Designing a nanobody against ketosteroid isomerase, round by round

The target is a bacterial ketosteroid isomerase, an enzyme that shifts a double bond within steroid molecules. The binder is a nanobody, a single antibody domain that makes most of its contacts through three loops, CDR1, CDR2 and CDR3. Both chains are numbered sequentially from their first residue.

Target sequence: MRPMDQQTGIAENKQVVLDFYAAGERGDMDSCLALLADDVTWTNIGTTRFSGTYAGKQAVVEQLLGPLFGLLKEGIASTLESLVAEGDMVVALTRGRAETLDGRPYNNSYCQVMRIRNGQIAAVREYFDTALTNDVFGPG

Starting nanobody: EVQLVESGGGLVQAGGSLRLFCAASGFRFSNSMLAWLRQAPGKRREWVALILSDGTARYADSVKDRFTISRDNAKNTVSLQMNSLKPEDTAIYFCARLSLVAKDLWGQGTQVTVSS

Co-folded model of the target and the binder:
């Protein structure tokens, strides 16, 4: 890949991630899901109760989102703080604001490493404060 | 103003059926993911069913084959048909609009009580 082609691809890759967050903020799930590849993988690092790899859009929706919805008062409100990109990878730094059902704050910080393929997010590897997660929700 | 308003709750005998409704306003319903969750006394809230904009539905194992979620995009409603009800289905049932990155939207809930 030539540097100029890689640079234009980087801007397009960043835009995919920006579009994903913008759609999510407006509640447009169709657009969010369309930006995920059908075979997307979502990996949460560590050994928490939410850790592991969720393969496919179906697994992300059912196995990651479902259990999380049951433990939080209003889900997680994400603030996208910055994006860094190289090649087909985009890294998003975000902060989450959330509250458990019994009122305990859960304000984690996230580093999401995303691989972009054909204008879609093909993989997410998510790094976060696993000590906070275990403290709030108990170990897995 | 964003609103999700549940209705259809009540008292029902075990083995019976009940249909819940959720009326939505104040957001674009047709491209949203909707869900029903429930909270029984003394227990954590658990998800029950979800439905994508295209009608694809998924269910928690505890209600699979007994409950059916559906949506009517023309009327901005989501419903939950509950069959073969058991006392352990007794809970407050909540309708929600789910998001991947923003706060979810919730209704006030409707009580379902299943007597033995």
């Amino acid at each position: 890949m030539r540097p100029m082609d890689q640079q234009t691809g980087i801007a397009e890759n960043k835009q995919v991630v920006l579009d994903f967050y913008a759609a999510g903020e407006r509640g447009d799930m169709d657009s969010c899901l369309a930006l995920l590849a059908d075979d997307v993988t979502w990996t949460n690092i560590g050994t928490t109760r939410f850790s592991g790899t969720y393969a496919g859009k179906q697994a992300v929706v059912e196995q990651l989102l479902g259990p999380l919805f049951g433990l939080l008062k209003e889900g997680i409100a994400s603030t996208l703080e910055s994006l860094v990109a190289e090649g087909d990878m985009v890294v998003a730094l975000t902060r989450g604001r959330a509250e458990t059902l019994d009122g305990r704050p859960y304000n984690n910080s996230y580093c999401q490493v995303m691989r972009i393929r054909n204008g879609q997010i093909a993989a997410v590897r998510e790094y976060f404060d696993t000590a906070l997660t275990n403290d709030v929700f108990g170990p897995g | 103003e964003v609103q999700l308003v549940e209705s259809g709750g009540g008292l029902v005998q075990a083995g019976g059926s009940l249909r819940l409704f959720c009326a939505a306003s104040g957001f674009r319903f047709s491209n949203s993911m909707l869900a029903w969750l429930r909270q029984a006394p003394g227990k954590r809230r658990e998800w029950v069913a979800l439905i994508l904009s295209d009608g694809t539905a998924r269910y928690a194992d505890s209600v699979k084959d007994r409950f059916t979620i559906s949506r009517d995009n023309a009327k901005n409603t989501v419903s939950l048909q509950m069959n073969s009800l058991k006392p352990e289905d007794t809970a407050i049932y909540f309708c929600a609009r789910l998001s991947l990155v923003a706060k979810d939207l919730w209704g006030q809930g409707t009580q379902v009580t299943v007597s033995s």

The site on the target combines helices, loops and a short stretch of strand. Greasy residues such as F20, M29, L33, L65 and F69 lie among acidic ones, namely E25, D28, D30, E62 and E74. The loop from L72 to I76 offers exposed backbone as well as side chains.

Each round tests one or more mutations on the baseline, meaning the best design so far, and only a predicted improvement replaces it. The structures come from a prediction model, and so do the effects on binding, which are reasonable guesses and not measurements.

Round 1. Problem: Position 58 of the nanobody, in CDR2, holds a long, charged arginine. What does the flat aromatic ring of R58W do there?

Solution: R58W is computed to be favorable, and it becomes the baseline. The starting design has no reliable predicted placement, so R58's old contacts are unknown. W58 rests against the target's Q58, V61 and E62, where a broad ring probably covers more surface than a slender charged chain.

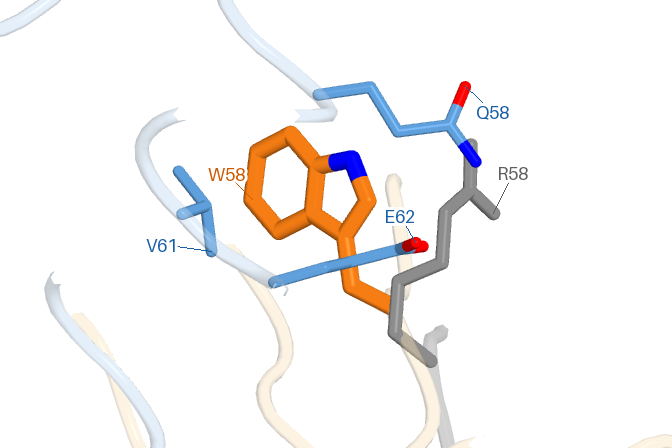
Close-up of R58W, with the old side chain in gray, the new one in orange and target residues Q58, V61 and E62 in blue. Only one of the repeated predictions is pictured each time, with dashes for its possible hydrogen bonds; the discussion ignores those that don't recur across predictions.

Round 2. Problem: N31 sits in CDR1, near the target's acidic D28 and D30. Can a greasy side chain replace it, as in N31L?

Solution: Computed binding goes down sharply, and the baseline stays. In the baseline, N31 hydrogen-bonds to the target's D28, touches D30 and pairs backbone to backbone with M29. The model cannot place the leucine variant reliably. A greasy side chain is probably a poor neighbor for two acids.

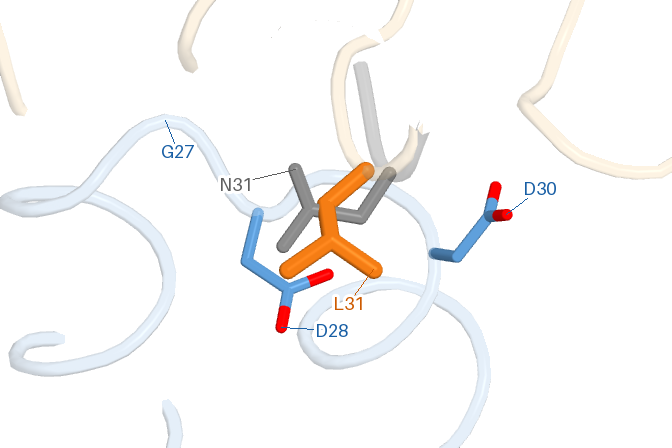
Close-up of N31L, with target residues G27, D28 and D30.

Round 3. Problem: V101, in CDR3, lies against the target's Y21, G24 and E25. What changes when V101F puts a larger aromatic ring there?

Solution: This brings a large predicted gain, and F101 joins the baseline. The ring keeps all three neighbors and adds the target's F20 and S78, though the valine's backbone bond with S78 is gone. Elsewhere, the nanobody's N31 loses its hydrogen bond to D28, while S53 gains a backbone one to D30. The likeliest reason for the gain is the wider greasy contact.

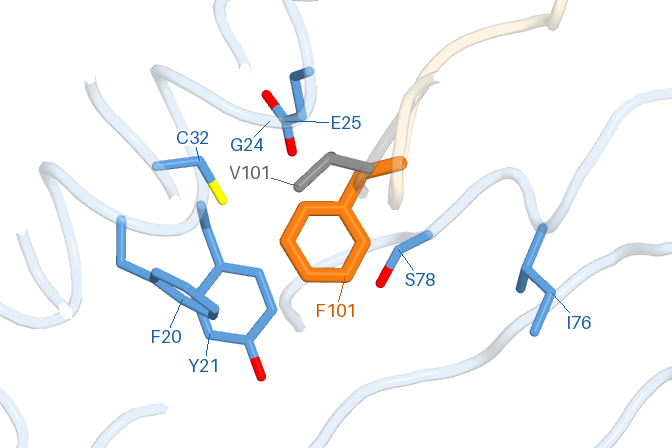
Close-up of V101F, with target residues F20, Y21, G24, E25, C32, I76 and S78.

Round 4. Problem: K103, in CDR3, faces the target's E74. Does the position need its positive charge, or will the greasy K103L do?

Solution: K103L is computed to be strongly unfavorable, so K103 stays. The lysine forms a salt bridge with the target's E74 and lies against it. Leucine has no charge to offer that acid, which probably explains much of the loss, and the variant's own placement is uncertain.

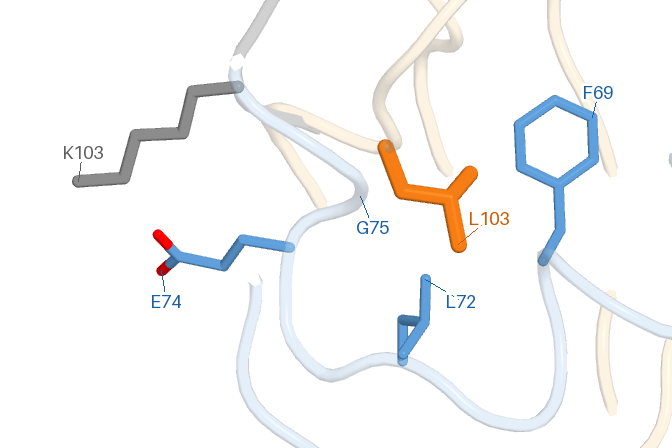
Close-up of K103L laid onto the earlier design's pose, with target residues F69, L72, E74 and G75.

Round 5. Problem: S99 is a small polar residue in CDR3. Could the much bulkier S99W find more to hold on to?

Solution: No, the model predicts a large loss, and the baseline is unchanged. The serine side chain hydrogen-bonds to the backbone of the target's G24 and also touches M29. No dependable contacts can be read for W99. Tryptophan is probably too big for a spot that suits serine.

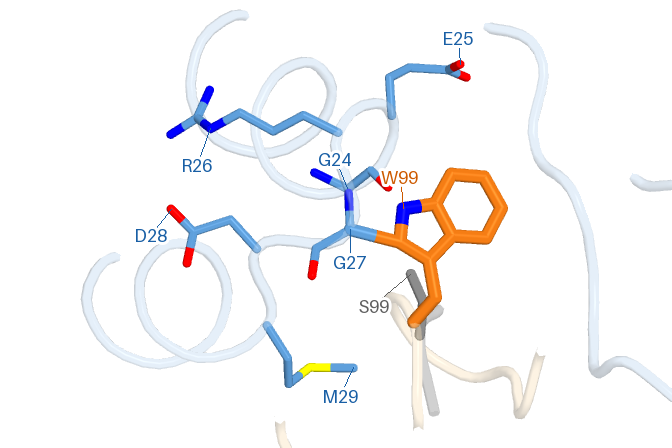
Close-up of S99W, with target residues G24, E25, R26, G27, D28 and M29.

Round 6. Problem: L98 opens the nanobody's run of CDR3 contacts by resting on the target's F69. What if L98S makes it small and polar?

Solution: Computed binding falls a long way, and L98 is kept. Serine has little greasy surface to set against the target's F69, a plausible cause of the loss. The model gives no trustworthy placement for this variant.

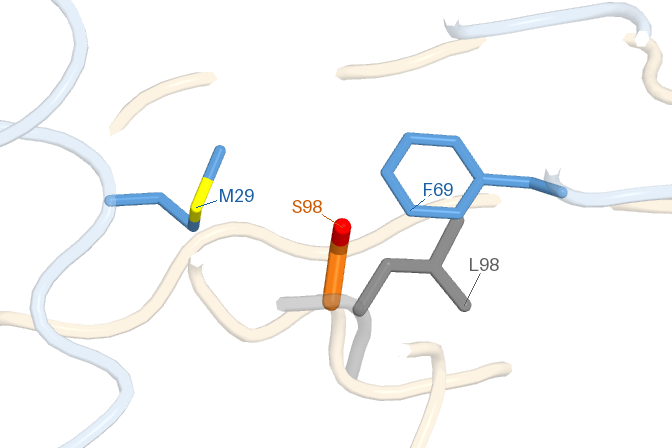
Close-up of L98S laid onto the earlier design's pose, with target residues M29 and F69.

Round 7. Problem: F101 is now part of the baseline. Is its aromatic ring needed, or is the greasy but smaller F101L enough?

Solution: F101L brings a large predicted loss, and F101 remains. Leucine still touches the target's Y21 and G24 but gives up F20, E25 and S78. Contacts from the nanobody's N31 to M29 and from L52 to D30 vanish too. Greasiness alone seems insufficient here, and the ring's extra reach probably matters.

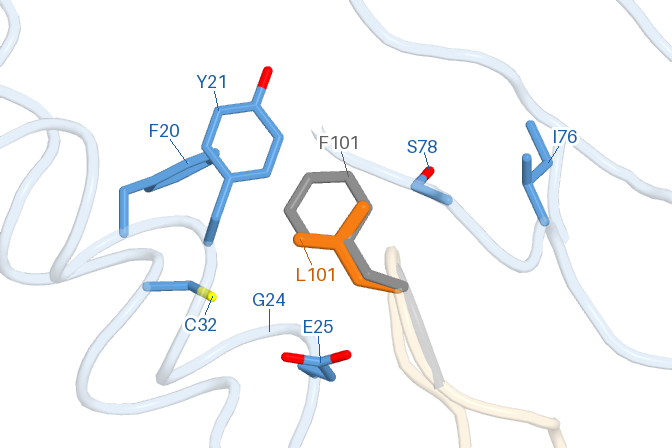
Close-up of F101L, with target residues F20, Y21, G24, E25, C32, I76 and S78.

Round 8. Problem: Three mutations arrive together: L52W and D54E in CDR2, and D104I in CDR3. How does the set fare?

Solution: The set is computed to be strongly unfavorable, and none of it is carried forward. In the baseline, L52 lies against the target's M29, D30 and L33, while D54 only grazes D30. D104 hydrogen-bonds through its side chain to the backbone of G75 and pairs with E74 through its backbone. Isoleucine cannot make that side-chain bond, which may contribute, but no variant separates the three, and the new pose is unreliable.

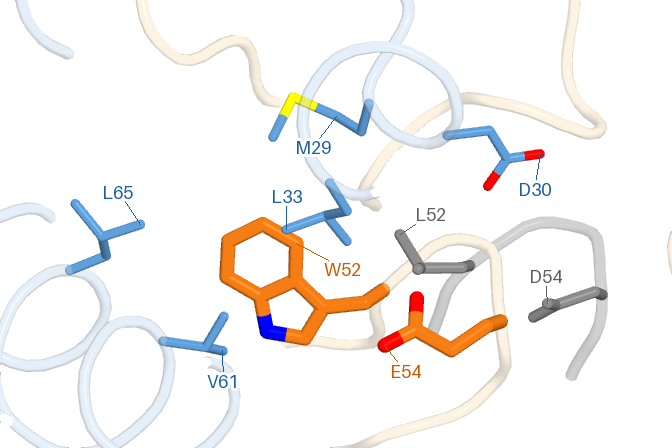
Close-up of L52W and D54E, with target residues M29, D30, L33, V61 and L65.

Round 9. Problem: Another trio changes three loop positions: N31G in CDR1, S53N in CDR2 and S99P in CDR3. Does the interface tolerate it?

Solution: The prediction is a large loss, and the baseline stands. N31 had touched the target's D28 and paired with the backbone of M29. S53 had bonded to D30 through both side chain and backbone, and S99 to the backbone of G24. Proline's side chain cannot form serine's hydrogen bond, a possible factor, but the blame cannot be divided, and the variant has no clear placement.

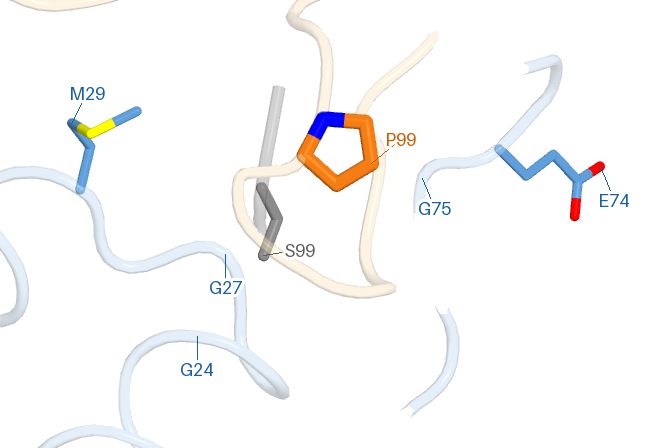
Close-up of S99P, with target residues G24, G27, M29, E74 and G75.

Round 10. Problem: L98I swaps one greasy CDR3 side chain for another of the same size, branched differently. Is that a neutral move?

Solution: Not according to the model, which computes a large drop in binding, so L98 stays. I98 still rests on the target's F69. The nanobody's L52 and S53 lose contacts with D30, while R45 and F101 gain backbone hydrogen bonds to K73 and S78. This mixed picture does not explain so large a loss.

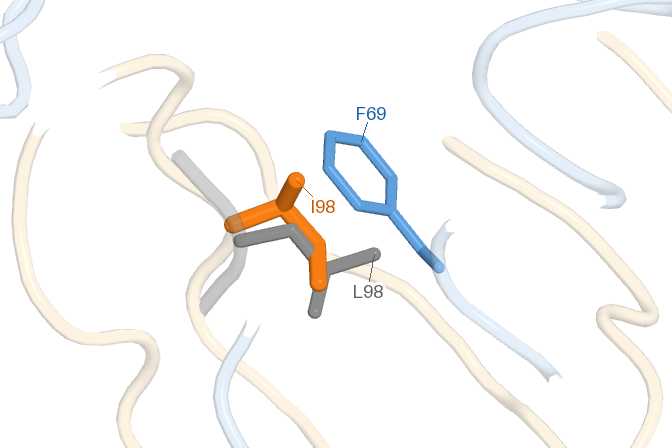
Close-up of L98I, with target residue F69.

Round 11. Problem: Three CDR1 neighbors change at once: N31G, S32D and M33F. What does the reshaped loop do?

Solution: It is computed to be unfavorable, and the baseline does not move. F33 keeps M33's contacts with the target's M29 and F69, and the nanobody's L37 now reaches F69. D32, like S32, only brushes G27. G31 makes only faint contacts and loses the backbone bond with M29, which may be part of the cost, though the mutations were not tested apart.

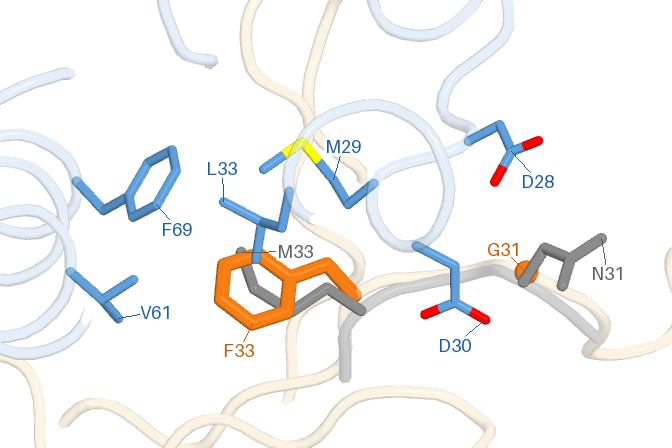
Close-up of N31G and M33F, with target residues D28, M29, D30, L33, V61 and F69.

Round 12. Problem: K103 in CDR3 comes up again, this time as the small, polar K103S. Can polarity stand in for charge?

Solution: The model predicts a large loss, and the lysine is retained. S103 pairs with the target's E74 through its backbone, but the salt bridge is gone. The nanobody's L52 and F101 also lose touch with D30 and E25. As with leucine, the missing positive charge is the likely reason.

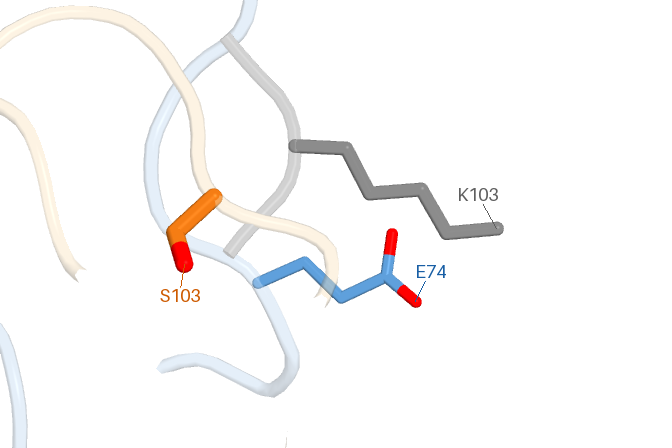
Close-up of K103S, with target residue E74.

Round 13. Problem: If position 101 in CDR3 likes an aromatic ring, does the still larger F101W improve on it?

Solution: Computed binding is essentially unchanged, so F101 stays in the baseline. W101 touches the same five target residues, F20, Y21, G24, E25 and S78, and adds a backbone pairing with G24. Either aromatic side chain appears to cover this patch.

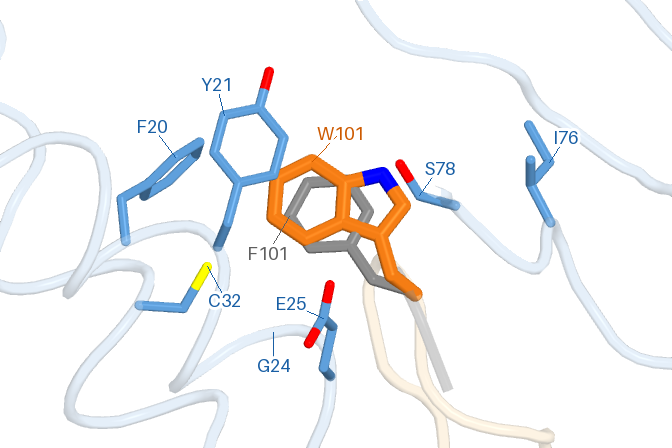
Close-up of F101W, with target residues F20, Y21, G24, E25, C32, I76 and S78.

Round 14. Problem: A102, next door in CDR3, is tiny. Would A102L gain from extra greasy surface?

Solution: A102L comes with a predicted loss, and A102 is kept. The alanine pairs with the backbone of the target's G24 and touches E25. L102 gives up both and leans on G27 instead, while the nanobody's D54 ends up near D30, another acid. The larger side chain probably does not fit without disturbing the original contacts.

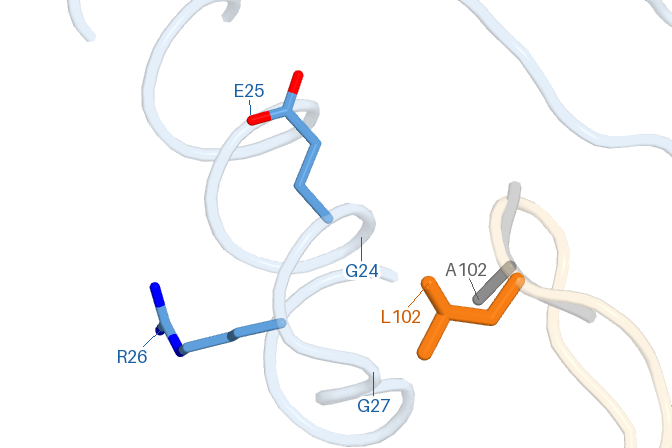
Close-up of A102L, with target residues G24, E25, R26 and G27.

Round 15. Problem: N31G in CDR1, L52V in CDR2 and L98V in CDR3 all trim side chains. What happens when they are made together?

Solution: The trio is computed to be favorable, and all three mutations enter the baseline. G31 pairs through its backbone with both M29 and D30 of the target. V52 makes lighter contact with D30 and L33 than L52 did and loses M29. V98 still rests on F69, which the nanobody's L37 and L50 now reach too. The slimmer side chains may allow this closer fit, but no single mutation can take the credit.

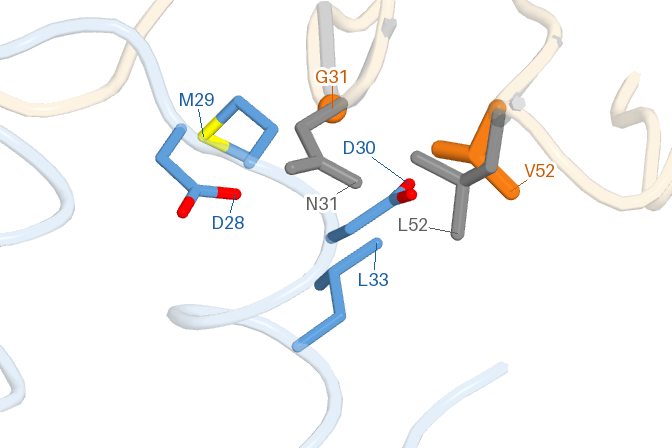
Close-up of N31G and L52V, with target residues D28, M29, D30 and L33.

Round 16. Problem: S53, in CDR2, bonds to the target's D30. Does S53T, which adds a methyl group but keeps the hydroxyl, alter anything?

Solution: The predicted effect is negligible, and S53 stays. T53 makes the same hydrogen bonds to the target's D30, through side chain and backbone alike. The shared hydroxyl probably explains the tie.

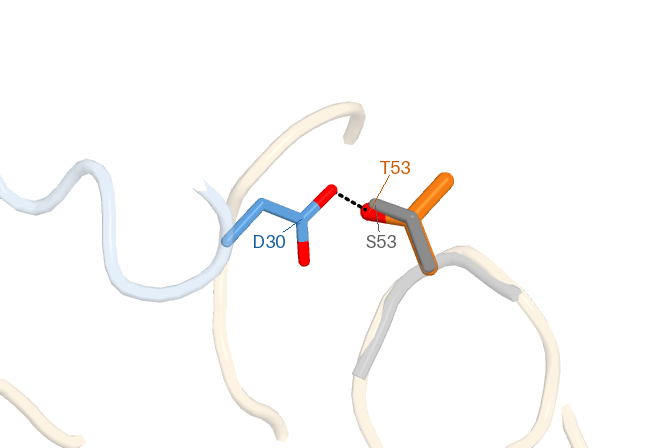
Close-up of S53T, with target residue D30.

The best design overall is the one from round 15, carrying R58W, V101F, N31G, L52V and L98V. It is predicted to be far better than the start, and the model places it with confidence.

Final nanobody: EVQLVESGGGLVQAGGSLRLFCAASGFRFSGSMLAWLRQAPGKRREWVALIVSDGTAWYADSVKDRFTISRDNAKNTVSLQMNSLKPEDTAIYFCARVSLFAKDLWGQGTQVTVSS

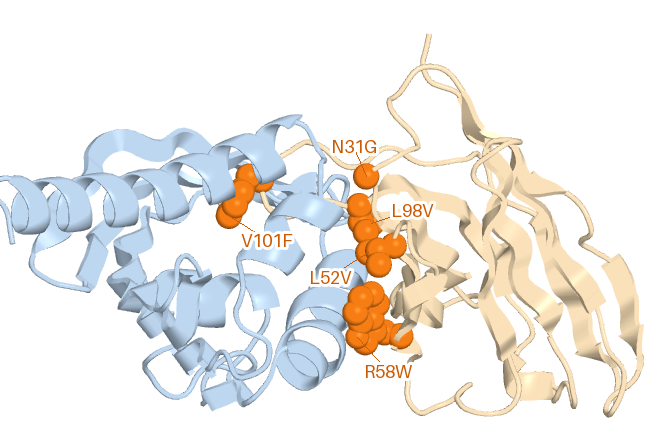
The whole final complex, with the target in pale blue, the binder in pale orange and the side chains that differ from the start as orange spheres.

What does this target want from a binder? The predictions favor a CDR3 that does most of the work. Position 101 calls for an aromatic side chain, F or W, against the target's F20 and Y21; V and L both fare worse. Position 103 wants a lysine for E74, since neither L nor S replaces its charge. Position 99 favors a small serine that can bond to the backbone of G24, and 102 favors alanine over leucine. Position 98 needs a greasy side chain on F69 but is touchy: S and I lose heavily, while V succeeds only as part of a trio. D104 is worth keeping for its bonds at E74 and G75, although it was only changed alongside others.

In CDR2, W58 is favored over arginine against Q58, V61 and E62, and a hydroxyl at position 53, from S or T, suits D30. In CDR1, leucine at position 31 is best avoided beside the acids. Glycine there appears in two losing sets and one winning set, so its own value is unsettled. The final model also shows positive charges meeting acids elsewhere, with the nanobody's R28 at D28 and K64 at E62. The broad advice is to match the target's acids with positive charge or hydrogen bonds, save large aromatic rings for positions 58 and 101, and avoid bulk at 99 and 102.